# A nanobody on the helical face of a DUF1841 protein

The surface that this nanobody covered on its target, a bacterial DUF1841 family protein, was mostly helical, with a hydrophobic patch bordered by acidic side chains and a short loop. Everything said here about structures and binding comes from computational prediction, not from measurement.

Target sequence: MKKYDPHTAPVPEDWNLLDEAERIELIKRYHKKARVKLPNATLHAGIHTGVENQIAMGDETPVARTIERLLDEGLDRHDALHAVGAALAHHIHAIMANPETAPGEDAYYQELEALTARKWRES

Starting nanobody: QVQLVESGGGLVQAGDSLRLSCAASGRGILFMTFGWFRQAPGKERERVASILWVIGITDYADSVKGRFTISRDNAKRTLYLQMNTLKPEDTAVYYCAARQRTDWDYWGQGTQVTVSS

Predicted starting complex, target first:
């Protein structure tokens, strides 16, 4: 695939054929064209890629169904990706800051279950 | 609960390149850090490179920066080490490892890399 638009889910087969650097570059290119200024564009694209990777895994993670629920609650897909991305970033920061006490996947999945469109818009 | 199997070691000449692979099976890898370690005869095991699986944040030992690249493929659940510009000093058994928190609890059996001058 040559173009990425966060408002339309990539076909998992096409997404999975890309290497990680290609995925990151497509996402960075989208945000540059949309004139979104970011304090760390590479880190943002890495988190965004991580969320899309989890969606492409299907039912192996709860992320695809969390995205669907947030869409039903009124977020567009890009905002839903950012809501999940914020939870992901939170757990990565915990791992990097205090690896001895960092929570595992279950704590991340619990945070995803607590996300709502209302809470995201108020943050 | 992760099992790790290395492959791709061998005998090469100084200046050559070699790519190591590590197949990861099991559950709970998303927030794990994966790494390549090496142990030369008579030396302590040392970390060569590491990667946080979920978003690909990497770190490298100074001795390999610019020459080695760690990466992974989510769909294949495989970790890689691309080793370029190999030196005789890189001769070692290379191990794939994973940690959930601070301790490297999961190890492969190792693959021998020999770099002749």
């Amino acid at each position: 695939m040559k173009k990425y638009d966060p408002h339309t889910a990539p076909v998992p087969e096409d997404w999975n054929l890309l290497d990680e650097a290609e995925r990151i570059e497509l996402i960075k290119r989208y945000h540059k064209k949309a004139r979104v200024k970011l304090p760390n564009a590479t880190l943002h694209a890495g988190i965004h890629t991580g969320v899309e990777n989890q969606i492409a895994m299907g039912d192996e993670t709860p992320v695809a169904r969390t995205i669907e629920r947030l869409l039903d609650e009124g977020l567009d897909r890009h905002d839903a990706l950012h809501a999940v991305g914020a939870a992901l970033a939170h757990h990565i920061h915990a791992i990097m800051a205090n690896p001895e006490t960092a929570p595992g996947e279950d704590a991340y999945y619990q945070e995803l279950e607590a996300l709502t469109a209302r809470k995201w818009r108020e943050s | 609960q992760v099992q790790l199997v290395e492959s791709g070691g061998g005998l090469v000449q100084a200046g050559d390149s070699l790519r190591l692979s590590c197949a990861a099976s099991g559950r709970g890898i998303l927030f794990m850090t994966f790494g390549w370690f090496r142990q030369a005869p008579g030396k302590e095991r040392e970390r060569v490179a590491s990667i946080l699986w979920v978003i690909g944040i990497t770190d490298y030992a100074d001795s390999v920066k610019g020459r080695f690249t760690i990466s992974r493929d989510n769909a294949k659940r495989t970790l890689y080490l691309q080793m370029n510009t190999l030196k005789p000093e890189d001769t070692a058994v290379y191990y794939c490892a994973a940690r959930q928190r601070t301790d490297w609890d999961y190890w492969g059996q190792g693959t021998q890399v020999t770099v002749s001058s």

Residues are numbered sequentially along each chain, not by an antibody scheme. In the starting model, L30 of the binder's CDR1 loop lay against target Q54, E105 and Y108, with a backbone hydrogen bond to E105. Binder F31 shared the hydrophobic patch with L52, V54 and I55 of CDR2, while CDR3 met the target's loop from P99 to A102. Each mutant was compared with the best design so far, called the reference.

## CDR1 and the helix around target E105

The predicted binding verdict on G28Y/F31L/G56P in the binder was an improvement. Where G28 had only grazed target E105, the tyrosine lay against E105 and D106 and hydrogen-bonded to D106. The smaller L31 kept target I95 and E105 but gave up L88, H91 and Y108. In CDR2, P56 made a new contact with target E20, while binder R72 lost its packing there. All three changes were carried forward.

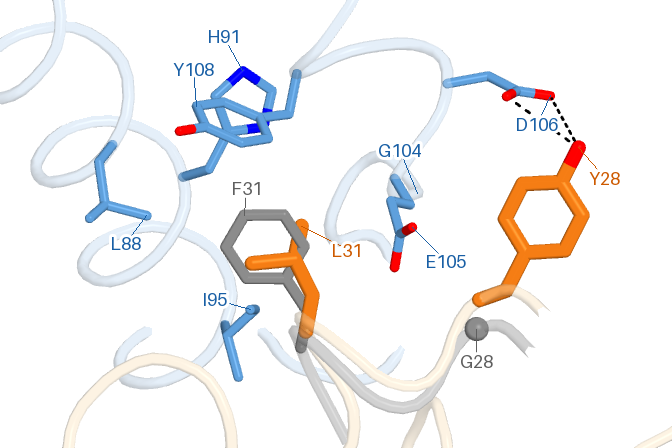
Binder changes F31L and G28Y near target I95, E105 and D106, with old side chains gray, new ones orange and target residues blue. In every panel, a dashed line is a polar contact in that particular model; only those that persist from model to model count as bonds in the text.

The binder was next modified through Y28F/L30A/I57Y, and its predicted affinity fell sharply. The mutant could not be placed reliably on the target, so its contacts were unknown. It lacked the hydroxyl of Y28 and most of the leucine that had covered target Q54 and Y108, and it carried a large ring where I57 had brushed target I92 and M96. Any of these could have contributed.

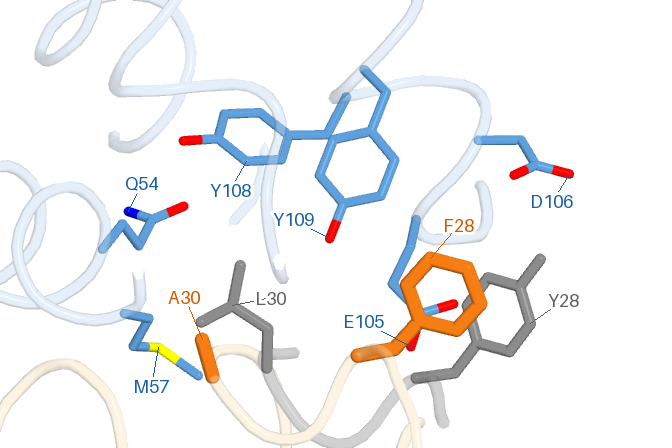
Binder changes L30A and Y28F beside target Q54, E105, D106 and Y108.

The modelled grip of the Y28G/L31F mutant neither tightened nor loosened appreciably, and the reference stood. The hydrogen bond to target D106 disappeared, F31 recovered target L88, H91 and Y108, and framework A75 met target N16. This mutant differed from the starting nanobody only by G56P, so the proline appeared sufficient for the earlier gain, perhaps by resting on target E20 or by stiffening CDR2.

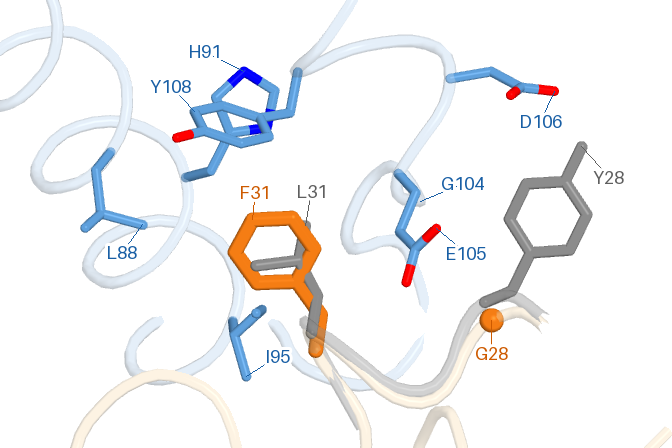
Binder changes L31F and Y28G with target L88, H91, E105 and D106.

For L31F/D103E, the computed verdict was that binding held about steady, and neither change was kept. The phenyl ring again reached target L88, H91 and Y108, and binder A75 again met target N16. Neither acid at binder position 103 made a lasting contact. Leucine and phenylalanine both seemed acceptable at position 31, despite the ring's wider reach.

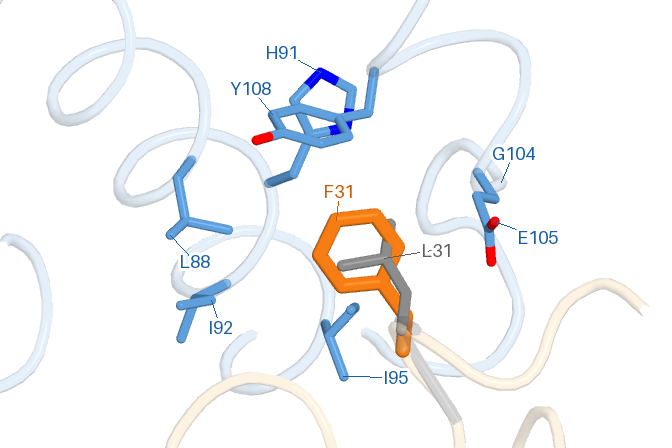
Binder change L31F among target L88, H91, I95 and Y108.

## The hydrophobic patch and its rim

With T33I/W104Y, the binder's predicted affinity rose. T33 had made no stable contact, whereas I33 lightly touched target I95 and M96, a suitably nonpolar setting. Binder position 104 had no steady partner before or after. Binder A75 met target N16, but it had done so in earlier mutants without benefit. The contacts thus explained little, and neither change could be credited alone. Both entered the reference.

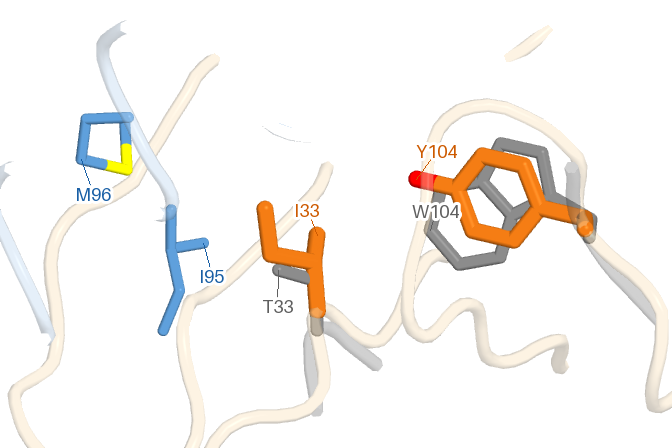
Binder changes T33I and W104Y, with target I95 and M96.

The computed grip of the L30T/P56Y/Q100E mutant loosened. T30 kept target Q54 and the backbone bond to E105, and added another hydrogen bond to E105. Y56 still lay on target E20, and binder L31 and N74 gained contacts. In CDR3, however, the new glutamate lost the glutamine's light touch on target P99, and binder T102 lost a hydrogen bond to target E100. Removing the proline, or bringing negative charge near an acidic loop, may have outweighed the gains.

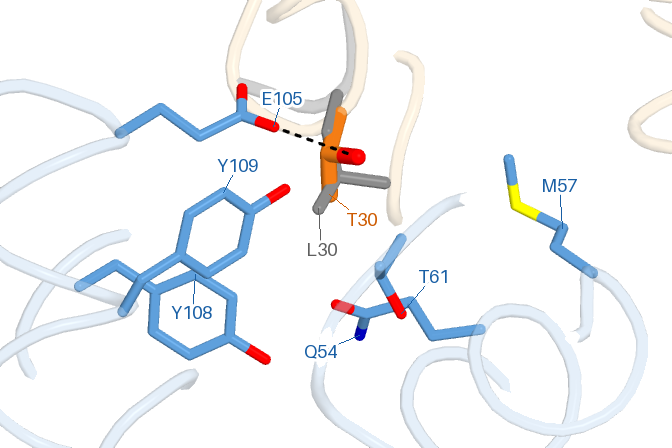
Binder change L30T beside target Q54, E105 and Y108.

The verdict on L30P/I55T/R99Y was much worse predicted binding, with no dependable placement. Proline removed the backbone NH at position 30, where the main chain had bonded to target E105. Threonine put a smaller, polar group where I55 had fitted against target G46, I47 and I92. Either seemed a plausible cause, although replacing R99, which had only skimmed target P99, could also have mattered.

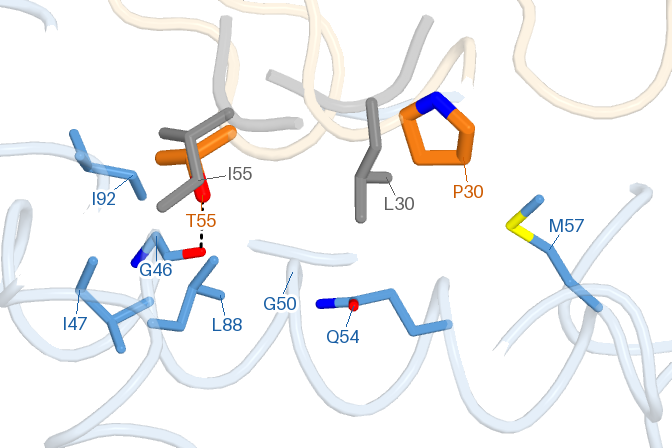
Binder changes I55T and L30P with target G46, I47, Q54 and I92.

When the binder was modified through Y28M/I33E/I55L, its expected affinity fell steeply and no trustworthy complex emerged. Methionine lacked the hydroxyl that tyrosine had offered target D106, and glutamate brought a charge to a position beside nonpolar target I95 and M96. Leucine preserved the hydrophobicity of I55 but branched differently, which can matter in a close fit.

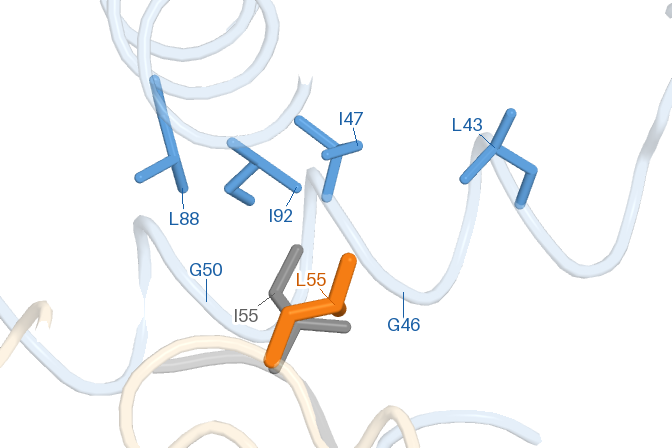
Binder change I55L near target G46, I47, L88 and I92.

The predicted grip of the Y28W/L30Q/T102Y mutant loosened greatly, leaving its position uncertain. A polar amide had replaced the leucine beside target Q54, and bulkier side chains had replaced the residues that hydrogen-bonded to target D106 and E100. The effects on CDR1 and CDR3 could not be separated.

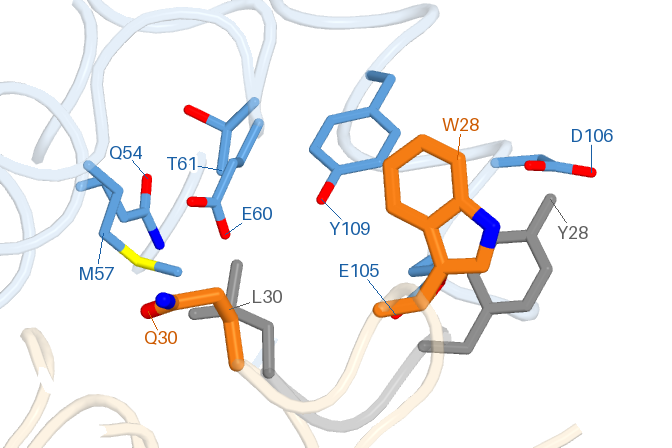
Binder changes L30Q and Y28W with target Q54, E105 and D106.

For Y28F/I29N/L52M, the modelled verdict was far weaker binding. F28 lost target D106 and scarcely reached E105, while N29 settled against E105. M52 kept the leucine's contact with target I92 and extended to M96. Elsewhere binder R72 regained its packing on target E20, but L31 lost target E105 and T102 its bond to target E100. The added contacts apparently did not compensate for disturbing CDR1 and CDR3.

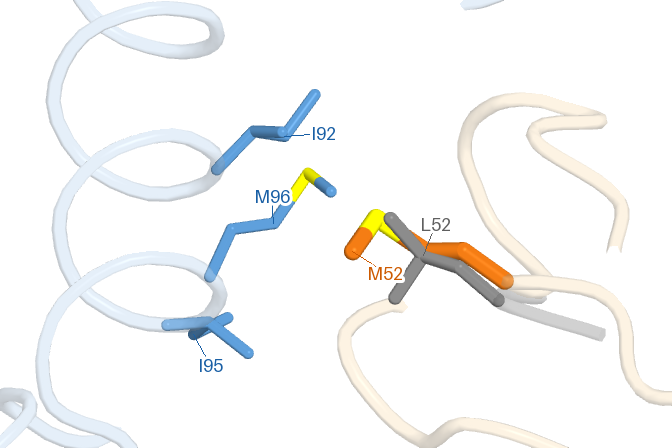
Binder change L52M beside target I92, I95 and M96.

## The acidic margins and their neighbours

Through I29L/L30S/P56R, the binder's computed affinity fell a long way. No reliable arrangement was found, so there was no evidence that R56 paired with target E20, attractive as the opposite charges looked. The mutant had given up both the rigid proline at that site and the leucine beside target Q54, while I29 had been only a marginal partner of target E105.

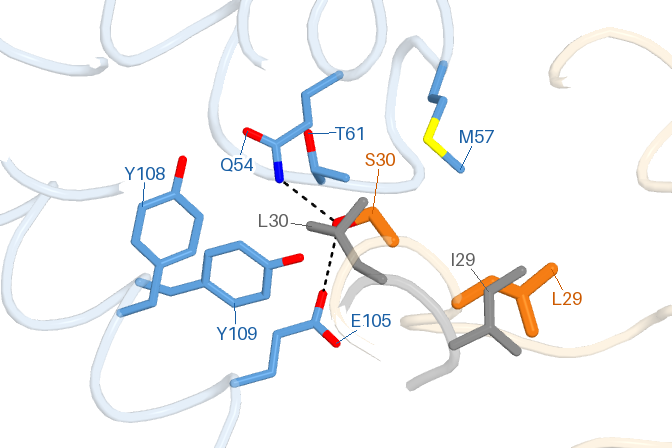
Binder changes L30S and I29L near target Q54, M57 and E105.

The grip of the Y28W/I33L/T102N mutant was predicted to loosen markedly. W28 still covered target E105 and D106, but without the hydrogen bond. L33 drew away from target I95 and M96, and binder A75 left target N16, whereas N102 preserved both packing and hydrogen bonding with target E100. These modest differences did not readily explain so large a loss.

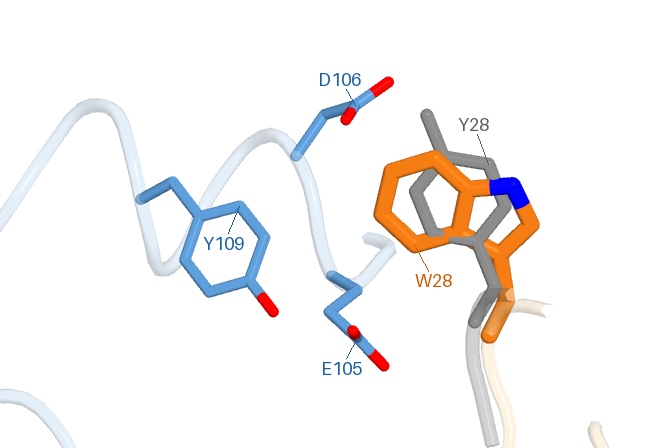
Binder change Y28W with target E105, D106 and Y109.

The predicted verdict on L30G/T102R was a severe worsening, and the binding mode was unresolved. Glycine removed the side chain that had rested on target Q54 and probably made CDR1 more flexible. Arginine complemented target E100 in charge, but may have been too long for the place where threonine had bonded.

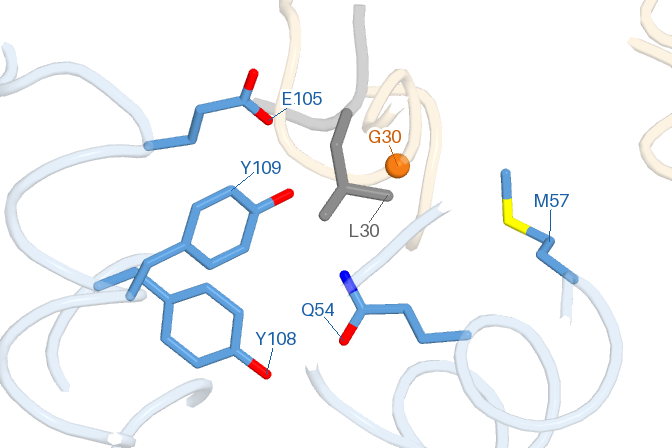
Binder change L30G beside target Q54, E105 and Y108.

The changes I55W/P56R/T102N sent the modelled affinity far down, with no credible docking. Tryptophan may have been too large for the site of I55 against target G46, I47 and I92, and the proline beside target E20 was again missing. N102 had retained its contacts with target E100 in an earlier mutant, which pointed tentatively to CDR2.

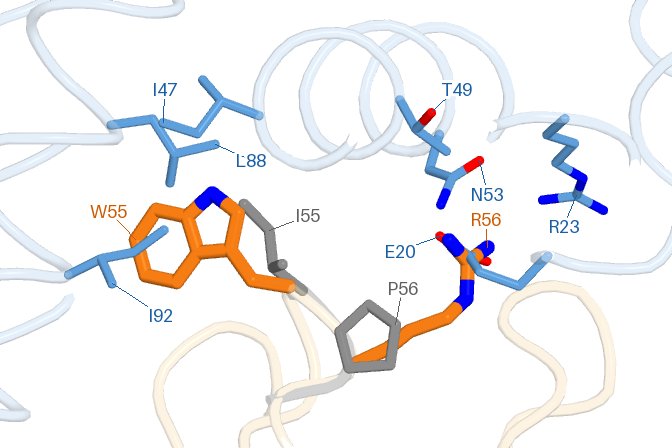
Binder changes I55W and P56R, laid onto the earlier design's pose, near target E20, R23, I47 and I92.

The expected grip of the L31P/V54E/I55G mutant loosened drastically, and its placement was doubtful. V54 had rested on target L88 and I92, an unfavourable setting for a carboxylate. Glycine removed the neighbouring isoleucine's packing, and proline may have distorted CDR1 beside target I95 and E105. Much of the binder's nonpolar face had been altered at once.

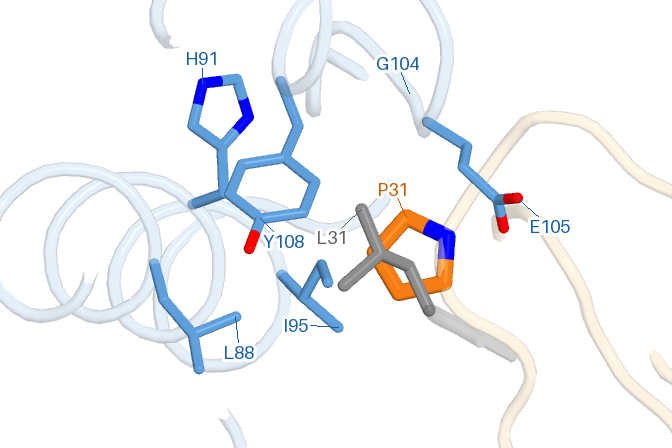
Binder change L31P, laid onto the earlier design's pose, with target H91, I95 and E105.

## The target's loop and the approach to E105

The computed verdict on L31S/Q100R/T102S was much poorer binding. S31 stayed on target E105 and gained a backbone hydrogen bond there, but lost I95. R100 merely brushed target P99 and G104, and S102 exchanged packing on target E100 for a backbone bond. Binder Y28 also lost its bond to target D106. The new polar contacts seemed a poor substitute for the lost packing.

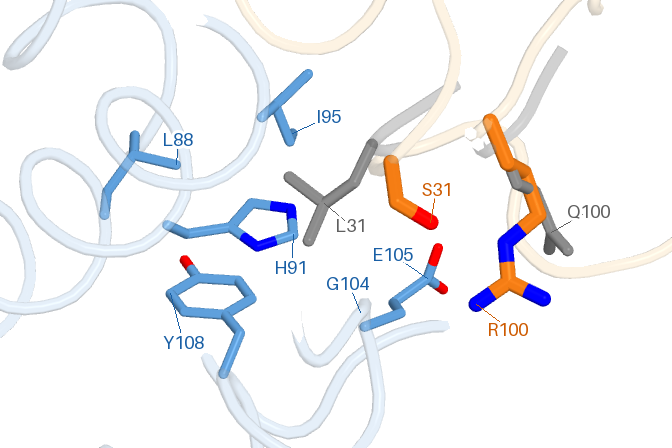
Binder changes L31S and Q100R with target I95, G104 and E105.

Modified through I29V/L30F, the binder fell far in predicted affinity and had no well-defined position on the target. Both changes preserved hydrophobicity, suggesting that shape mattered too. The ring may not have fitted where leucine met target Q54, or shortening I29, despite its faint contact with target E105, may have unsettled the loop.

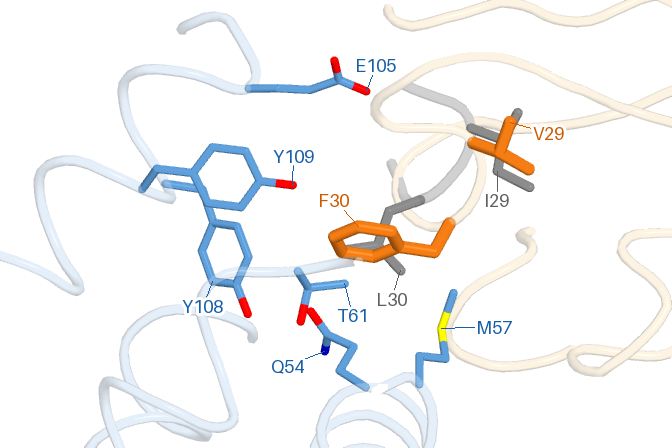
Binder changes L30F and I29V near target Q54, M57, E105 and Y108.

## The interface as a whole

The best design carried G28Y/F31L/T33I/G56P/W104Y. It was predicted to bind far better than the starting nanobody, with moderate confidence in its modelled interface.

Final nanobody: QVQLVESGGGLVQAGDSLRLSCAASGRYILLMIFGWFRQAPGKERERVASILWVIPITDYADSVKGRFTISRDNAKRTLYLQMNTLKPEDTAVYYCAARQRTDYDYWGQGTQVTVSS

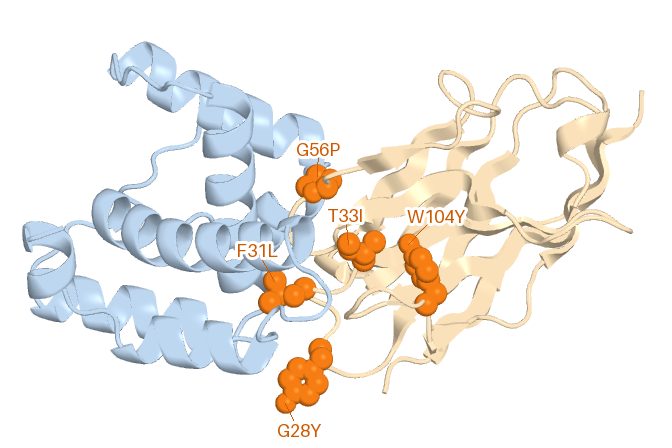
The whole final complex, with the target pale blue, the binder pale orange and side chains that differ from the start as orange spheres.

The predictions favored an aliphatic centre, with binder L52, V54 and I55 gathered around target I92, V54 also reaching L88, and I55 reaching G46 and I47. Beside it they favored proline at binder position 56, against target E20, the only change whose benefit was isolated. Framework R72 formed a salt bridge with the same glutamate.

In CDR1 they favored L30, with its side chain on target Q54 and its backbone bonded to E105, and leucine or phenylalanine at position 31 against target I95. Every mutant that replaced L30 fared worse, although each also carried other changes. Y28 offered a hydrogen bond to target D106, but glycine served about as well when paired with F31. I33 and Y104 were favored as a pair, and the compact T102 supplied both packing and a hydrogen bond at target E100.

With the caution that changes came in groups, the predictions argued against polar or charged side chains on the hydrophobic patch, against altering the size or shape of binder L30 and I55, and against adding arginines simply because the target's rim was acidic.